# Shaping a minibinder against an Alistipes N-acetyltransferase

A proline sits in a loop of the target, an N-acetyltransferase from Alistipes sp., with valines nearby and a spread of acidic side chains across the rest of the site. Binding here is only predicted: every structure and outcome is computed, and none is measured.

Target sequence: MAKHNVKNNRDEERYEMEVDGELAVIEYDFPQEGVIVLTHTFVPEHLEGRGLGSELVEAVLGDIRDQGWKMVPQCGFVAHYVQRHPQWEELLYNEVTVE

Starting minibinder, 74 residues: SPFYSRAQFRFLVRETLAVMLRRRPRSRREFRQAFLAYVRANPGLFGVPRNFRQKLELGAVYRVAWYAYRRARQ

Predicted structure:
């Protein structure tokens, strides 16, 4: 199983994974220190069905954890992934708890 | 209740776009820096977000304005 390099492109406010000359991305906003909002996931059509979306999400969630951030998964792909992989629930931001 | 009404939101996006078309930032990073400066200089226009939900609404103005700007520059 090939592991692709995932880069946090802070200037474009997105995580990027380059595969076969194409980019799979997770876009984000950062409205508050320490809280990243994952707004959109895009996997190019020809890369679909190869598990690359899951690989991208795993790498992104790993980086969020390493940074000490909390997250808000506004995109359905990440939200669904966390439901199926509950070890990542600890990263979820809860506005009521932190206020 | 929302921080911005629908009319206020549209107005802020259009005002931001007009400013950015004059300033012509060359990247998303430059756009973001110019946006933050514009917001800080104009608290009567944007308000001052006090909680996370309000900060998300301001971020939405930024994001919609950025994509409108990118489209206008294509």
């Amino acid at each position: 199983m090939a592991k692709h390099n995932v880069k946090n492109n802070r200037d474009e406010e997105r995580y990027e994974m380059e595969v076969d000359g194409e980019l799979a991305v997770i876009e984000y906003d950062f409205p508050q220190e320490g809280v990243i909002v994952l707004t959109h996931t895009f996997v190019p059509e020809h890369l679909e069905g190869r598990g690359l979306g899951s690989e991208l999400v795993e790498a992104v969630l790993g980086d969020i954890r390493d940074q000490g951030w909390k997250m808000v998964p506004q995109c359905g792909f990440v939200a669904h992934y966390v439901q199926r992989h509950p070890q990542w629930e600890e990263l979820l931001y809860n506005e009521v708890t932190v206020e | 209740s929302p921080f911005y009404s629908r009319a206020q939101f549209r107005f802020l996006v259009r005002e931001t776009l007009a400013v950015m078309l004059r300033r012509r930032p060359r990247s998303r990073r430059e756009f973001r820096q110019a946006f933050l400066a514009y917001v800080r200089a104009n608290p009567g226009l944007f308000g001052v977000p006090r909680n996370f939900r309000q900060k998300l609404e301001l971020g939405a103005v930024y994001r919609v304005a950025w994509y409108a700007y990118r489209r206008a520059r294509q």

From the binder's second helix, Arg28, Arg29 and Arg32 meet the target's acidic run of Asp11, Glu12 and Glu13. From its third, Phe52 and Leu56 lie around target Pro31, while Tyr62, Arg63 and Tyr67 reach target Glu13, Asp29 and Glu27, respectively. Each variant is made from, and compared with, the best design so far, called the template.

## Phe52Gln

Glutamine replaces binder Phe52, whose ring nestles among target Pro31, Gln32, Val35, Val72, Tyr93 and Glu95. Predicted binding is much weaker, and the binder cannot be placed reliably. A polar amide is probably a poor substitute for a ring in this largely nonpolar hollow.

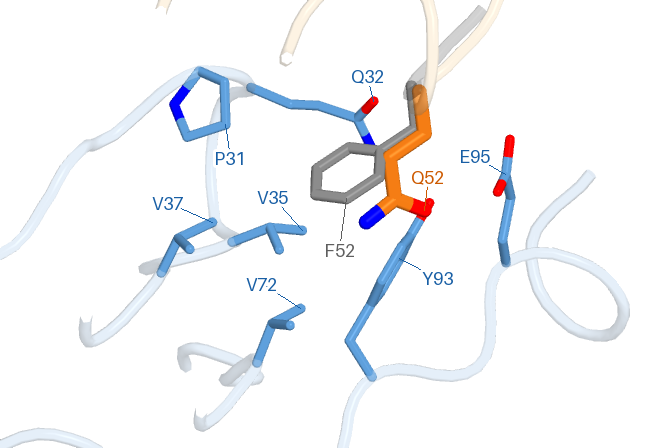
Phe52Gln laid onto the template's pose near target Pro31, Val35 and Tyr93, with the old side chain gray, the new one orange and target residues blue. In every panel, a dashed line is a polar contact in that particular model; some don't hold up in repeat predictions, and the text doesn't count them.

## Tyr62Lys

Binder Tyr62, which rests against target Glu13 and hydrogen-bonds to it, becomes lysine. The replacement is predicted to be advantageous and enters the template. Lys62 forms salt bridges with target Glu13 and Asp29, suggesting that a flexible, positive side chain suits the space between these carboxylates.

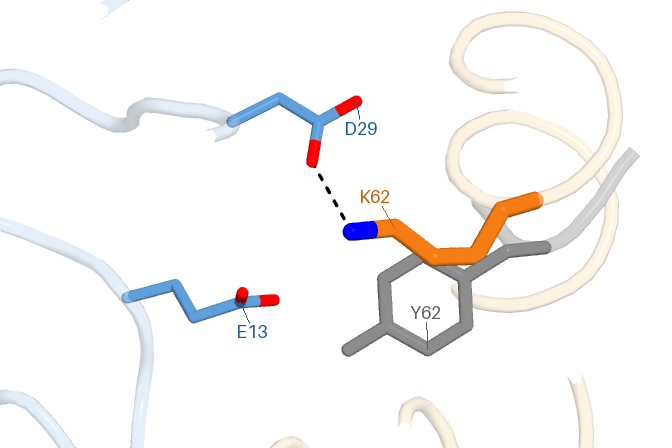
Tyr62Lys beside target Glu13 and Asp29.

## Leu56Met + Arg63Leu

In the template, binder Leu56 lies against target Pro31 and Val37, and binder Arg63 against target Thr39. Replacing them with methionine and leucine is predicted to be highly damaging. No dependable arrangement of the complex emerges. Either a changed nonpolar fit or the loss of positive charge near an acidic surface could be responsible.

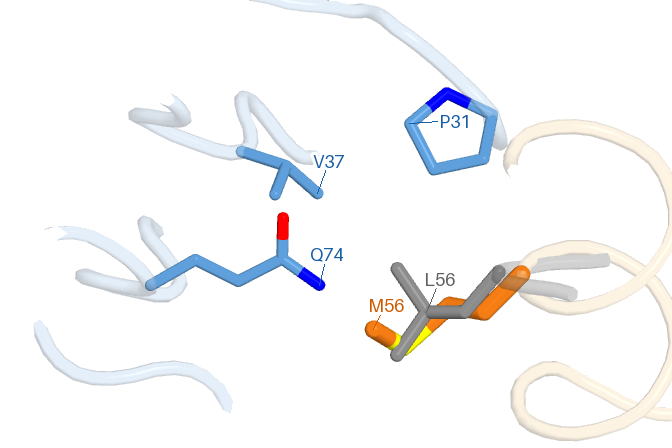
Leu56Met with target Pro31, Val37 and Gln74.

## Arg28Glu

Binder Arg28 leans on target Glu12 and Glu13 and forms a salt bridge with the latter. With glutamate in its place, the variant comes out far behind in the prediction. Its placement is uncertain, but repulsion between the new carboxylate and the target's acids is a likely cause.

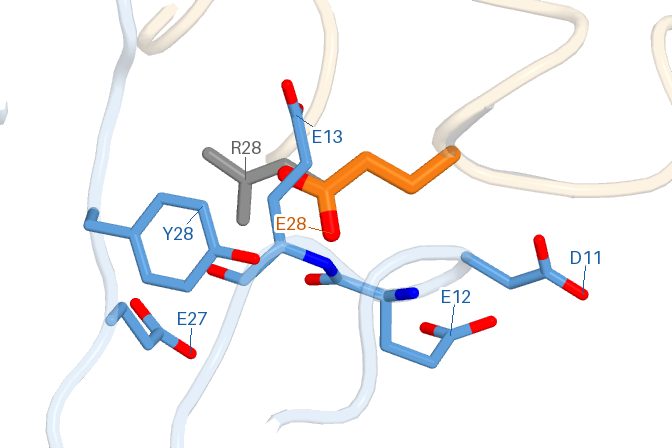
Arg28Glu overlaid on the template's pose, near target Asp11, Glu12 and Glu13.

## Trp66Phe

Trp66, on the binder's third helix, only grazes target Glu12. Exchanging it for phenylalanine is predicted to be neutral, and the template is unchanged. The smaller ring makes no lasting contact with the target, consistent with a position at the margin of the interface.

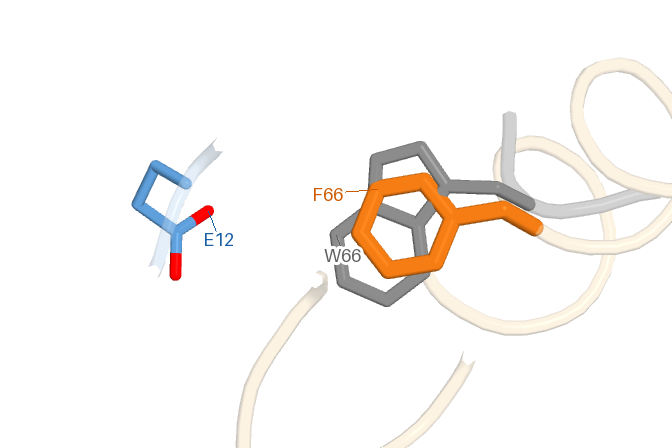
Trp66Phe with target Glu12.

## Lys55Ser

Serine replaces Lys55, which brushes target Pro31 and Gln32 from the binder's third helix. The variant is expected to be a weaker binder. Ser55 has no persistent target contact, although binder Arg28 gains salt bridges with target Glu27 and Asp29. These contacts do not readily explain the decline.

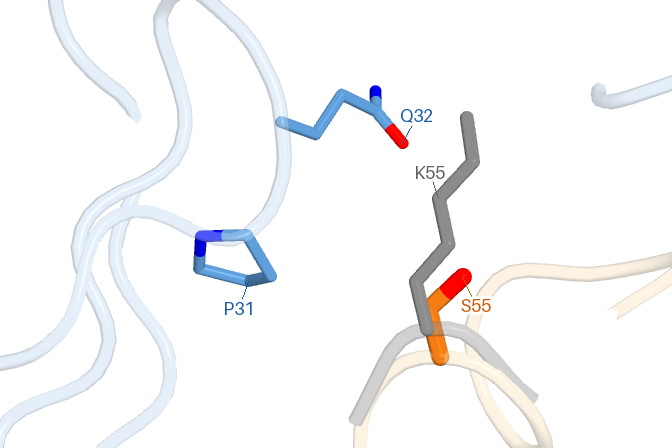
Lys55Ser near target Pro31 and Gln32.

## Lys62Met

Binder Lys62, paired with target Glu13 and Asp29, gives way to methionine, which is similar in length but uncharged. The replacement is predicted to be tolerated, with no clear gain, so lysine stays.

Met62 only skims target Asp29. Meanwhile, binder Arg28 gains a salt bridge with that aspartate and a backbone hydrogen bond with target Asp11, which binder Ser27 now also touches. These additions may offset the lost bridges, so a charge at position 62 appears dispensable.

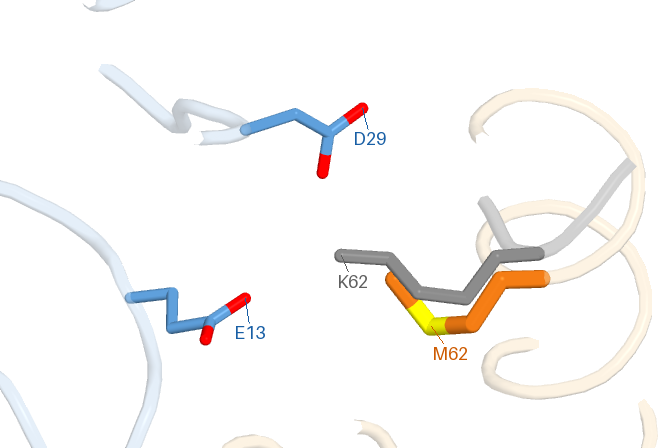
Lys62Met beside target Glu13 and Asp29.

## Phe52Asn

Asparagine takes the place of binder Phe52 in the hollow lined by target Pro31, Val35, Val72 and Tyr93. This is predicted to be strongly deleterious, and the binder's position becomes unclear. Short and polar, asparagine probably leaves uncovered much of the surface that the ring buries.

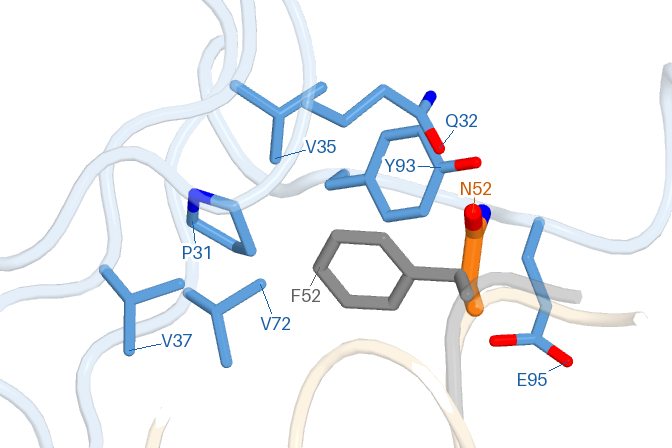
Phe52Asn laid onto the template's pose among target Pro31, Val35, Val72 and Tyr93.

## Phe52Arg

Binder Phe52, which touches target Glu95 as well as the nonpolar lining, becomes arginine. Predicted binding is far weaker, with no trustworthy model of the complex. Although arginine could in principle pair with the glutamate, burying its charged tip beside valines is likely to be costly.

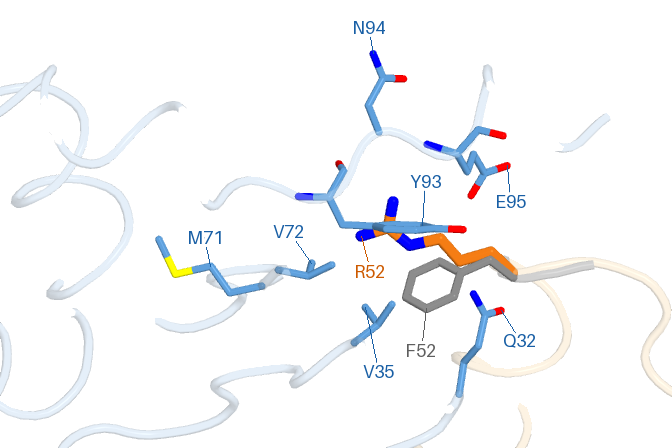
Phe52Arg overlaid on the template's pose, with target Val35, Val72, Tyr93 and Glu95.

## Phe52Thr

Threonine, small and branched, replaces the binder's Phe52 ring between target Pro31 and Tyr93. The variant falls far behind in the prediction and cannot be positioned with confidence. A methyl and a hydroxyl presumably cannot reproduce a broad aromatic face.

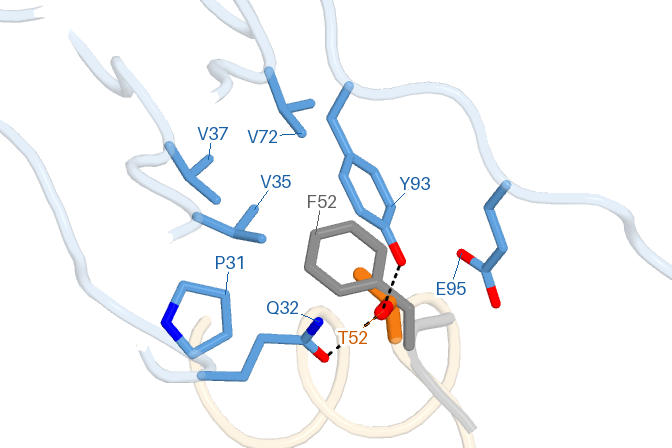
Phe52Thr among target Pro31, Val35, Val72 and Tyr93.

## Leu56Ile

Binder Leu56, in contact with target Pro31 and Val37, becomes its isomer isoleucine. Predicted binding is about the same, and the template keeps leucine. Ile56 holds on to Val37 but not Pro31, and binder Arg28 loses its packing against target Glu13. Keeping a nonpolar contact with the valine may be sufficient here.

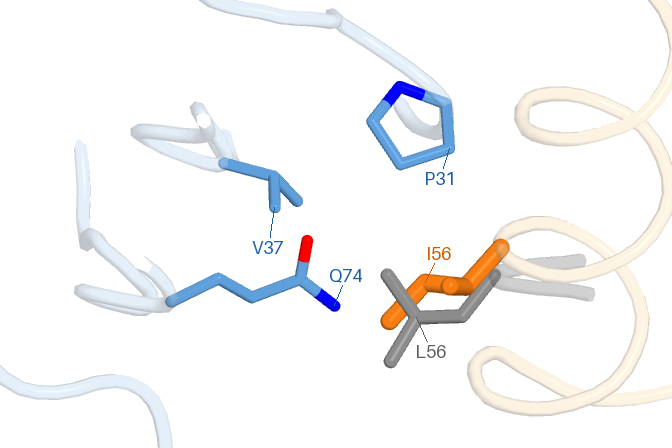
Leu56Ile with target Pro31, Val37 and Gln74.

## Arg28Asp

Aspartate replaces binder Arg28, the neighbor of target Glu12 and salt-bridge partner of Glu13. The effect is predicted to be severely damaging, and no reliable binding geometry is found. As with glutamate, the likely problem is a negative charge facing an acidic patch.

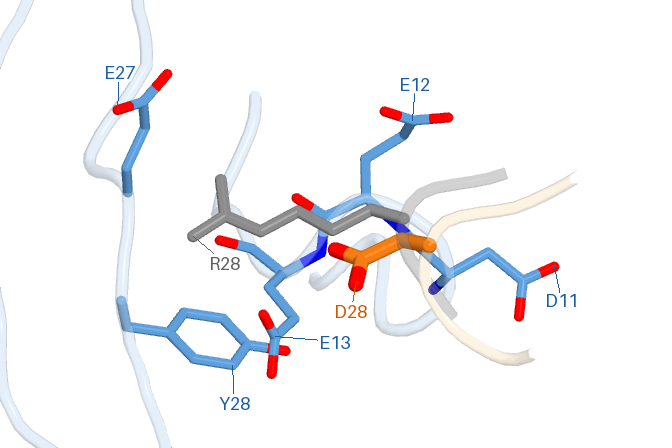
Arg28Asp near target Asp11, Glu12 and Glu13.

## Arg28Ile + Tyr67Lys

Binder Arg28, set against target Glu12 and Glu13, becomes isoleucine, while binder Tyr67, hydrogen-bonded to target Glu27, becomes lysine. The result is expected to be a weaker binder, and its contacts are uncertain. Isoleucine's side chain cannot bond to a carboxylate and lysine may not reproduce tyrosine's geometry, but the two effects cannot be separated.

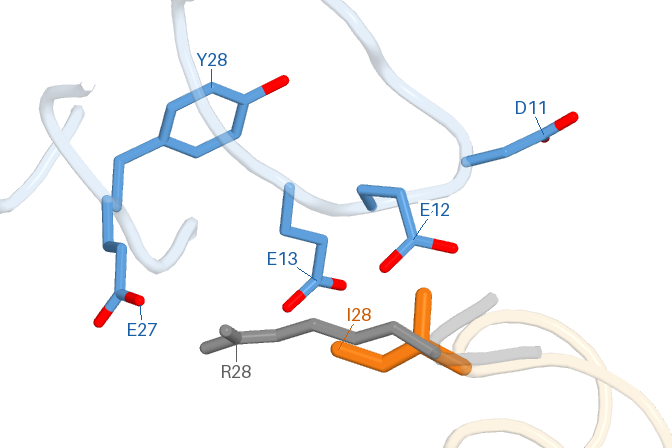
Arg28Ile with target Glu12, Glu13 and Glu27.

## Phe52Leu + Lys55Ile

Leucine replaces binder Phe52 in its hollow, and isoleucine replaces binder Lys55, which lightly touches target Pro31 and Gln32. Together they are predicted to be deleterious.

Leu52 retains only target Tyr93, while Ile55 settles against target Pro31. Binder Ser27 and Arg28 gain contacts with target Asp11, and binder Arg29 with target Glu13. Incomplete filling of the hollow may outweigh these gains, though losing Lys55 could also contribute.

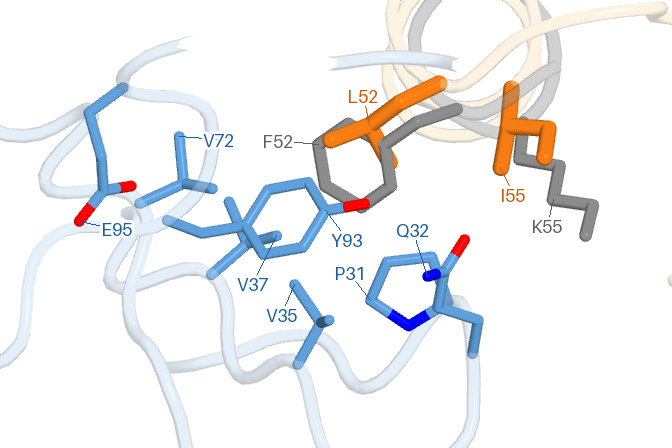
Phe52Leu + Lys55Ile with target Pro31, Gln32, Val35 and Tyr93.

## Arg28Tyr

Tyrosine replaces binder Arg28, which lies along target Glu12 and Glu13 and pairs with the charge of Glu13. The variant comes out ahead in the prediction and becomes the template.

The new ring rests on the same glutamates and hydrogen-bonds to Glu13. Binder Arg32 gains a hydrogen bond to the target's Asp11 backbone as binder Arg29 loses one. Binder Arg63 leaves target Thr39 for a salt bridge with Glu27 and a hydrogen bond to the backbone of the target's own Tyr28. A neutral hydrogen-bond donor thus seems acceptable, and some of the benefit may come from these shifts elsewhere.

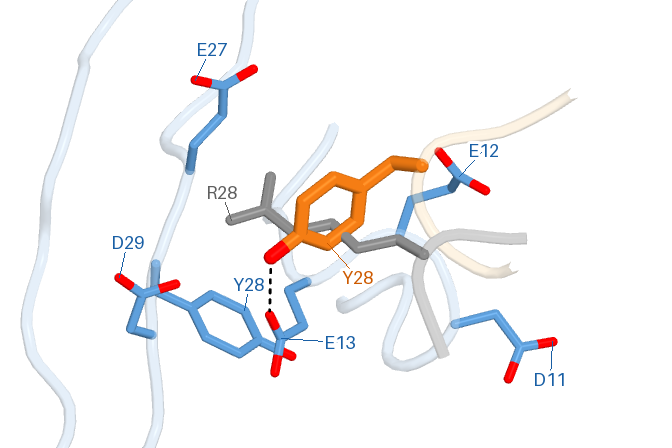
Arg28Tyr near target Asp11, Glu12, Glu13 and Glu27.

## Arg53Lys + Gly59Tyr

On the binder's third helix, Arg53 forms a salt bridge with target Glu95, and Gly59 scarcely reaches target Asp29. Changing them to lysine and tyrosine is predicted to be beneficial, and both are carried forward.

Lys53 makes no sustained target contact, whereas Tyr59 lies across target Asp29 and Pro31. Binder Tyr67 also gains packing against target Glu27. A ring filling the space left by glycine is a plausible explanation, but neither replacement is tested alone.

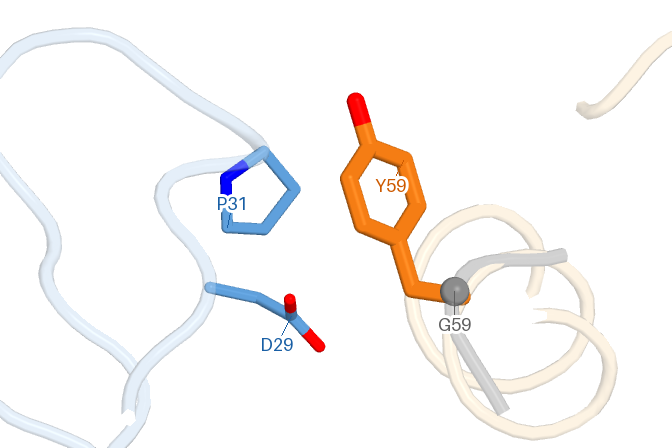
Gly59Tyr beside target Asp29 and Pro31.

## Tyr28Asp

Binder Tyr28, resting on target Glu12 and hydrogen-bonded to Glu13, becomes aspartate. This variant is expected to be a much weaker binder.

Asp28 still touches those glutamates, and it and binder Arg29 gain backbone hydrogen bonds with target Asp11. Its carboxylate, however, sits close to that of Glu13, supporting repulsion as the cause. Binder Arg32 also loses its bond to target Asp11, and binder Arg63 its bridge to target Glu27.

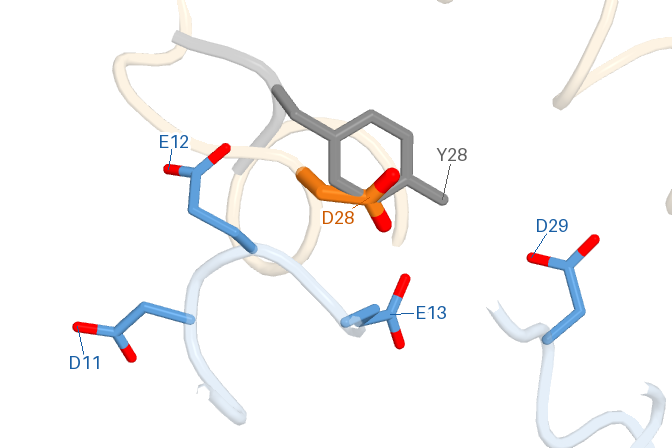
Tyr28Asp with target Asp11, Glu12, Glu13 and Asp29.

## Tyr28Arg

Arginine returns in place of binder Tyr28, whose ring contacts target Glu12 and Glu13. Predicted binding is much stronger, and the variant becomes the template.

Arg28 keeps that packing, forms salt bridges with target Glu13, Glu27 and Asp29, and hydrogen-bonds to the target backbone at Asp11 and Tyr28. Binder Arg29 gains contacts with target Asp11 and Glu13, and the backbone of binder Phe52 bonds to target Glu95. In exchange, binder Arg32, Lys62 and Arg63 give up bonds to target Asp11, Glu13 and Glu27, respectively.

The earlier preference for tyrosine is reversed. Since the two comparisons differ only by Arg53Lys + Gly59Tyr, that pair may seat the binder so that arginine reaches further into the acidic cluster.

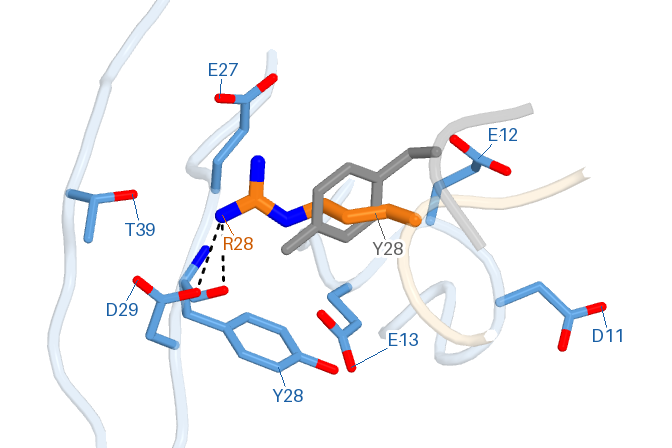
Tyr28Arg among target Asp11, Glu13, Glu27, Tyr28 and Asp29.

## The final design: Arg53Lys + Gly59Tyr + Tyr62Lys

This last template is the best overall, with predicted binding far stronger than that of the starting design.

Final sequence: SPFYSRAQFRFLVRETLAVMLRRRPRSRREFRQAFLAYVRANPGLFGVPRNFKQKLELYAVKRVAWYAYRRARQ

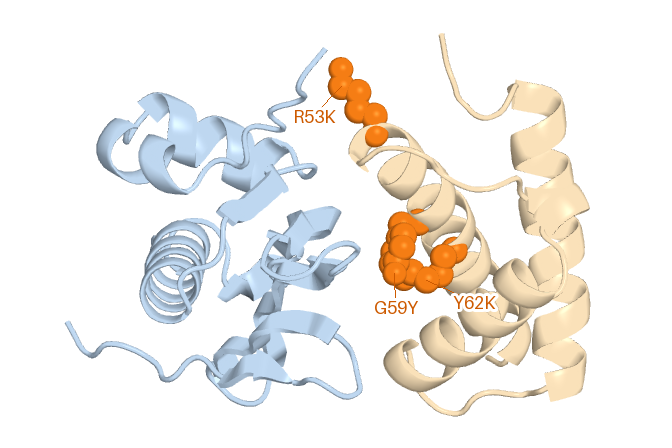
The whole final complex, with the target pale blue, the binder pale orange and the side chains that differ from the start as orange spheres.

The predictions favor a binder anchored at positions 52 and 28. At 52, phenylalanine fills the hollow formed by target Pro31, Val35, Val72 and Tyr93. Every polar or charged replacement tried there fares much worse, and leucine, tested only alongside Lys55Ile, also falls short. At 28, the target's acidic cluster favors a long hydrogen-bond donor, with arginine preferred once Lys53 and Tyr59 are present.

Around these anchors, the favored design presents Arg29, Arg32, Lys62 and Arg63 to the target's acids, although methionine serves about as well at 62. It places leucine on target Val37, where isoleucine is tolerated, with Tyr59 over target Asp29 and Pro31 and Tyr67 bonded to target Glu27. The predictions argue against shortening binder Lys55 to serine, and strongly against combining Leu56Met with Arg63Leu, putting a polar side chain at 52 or placing a negative charge at 28.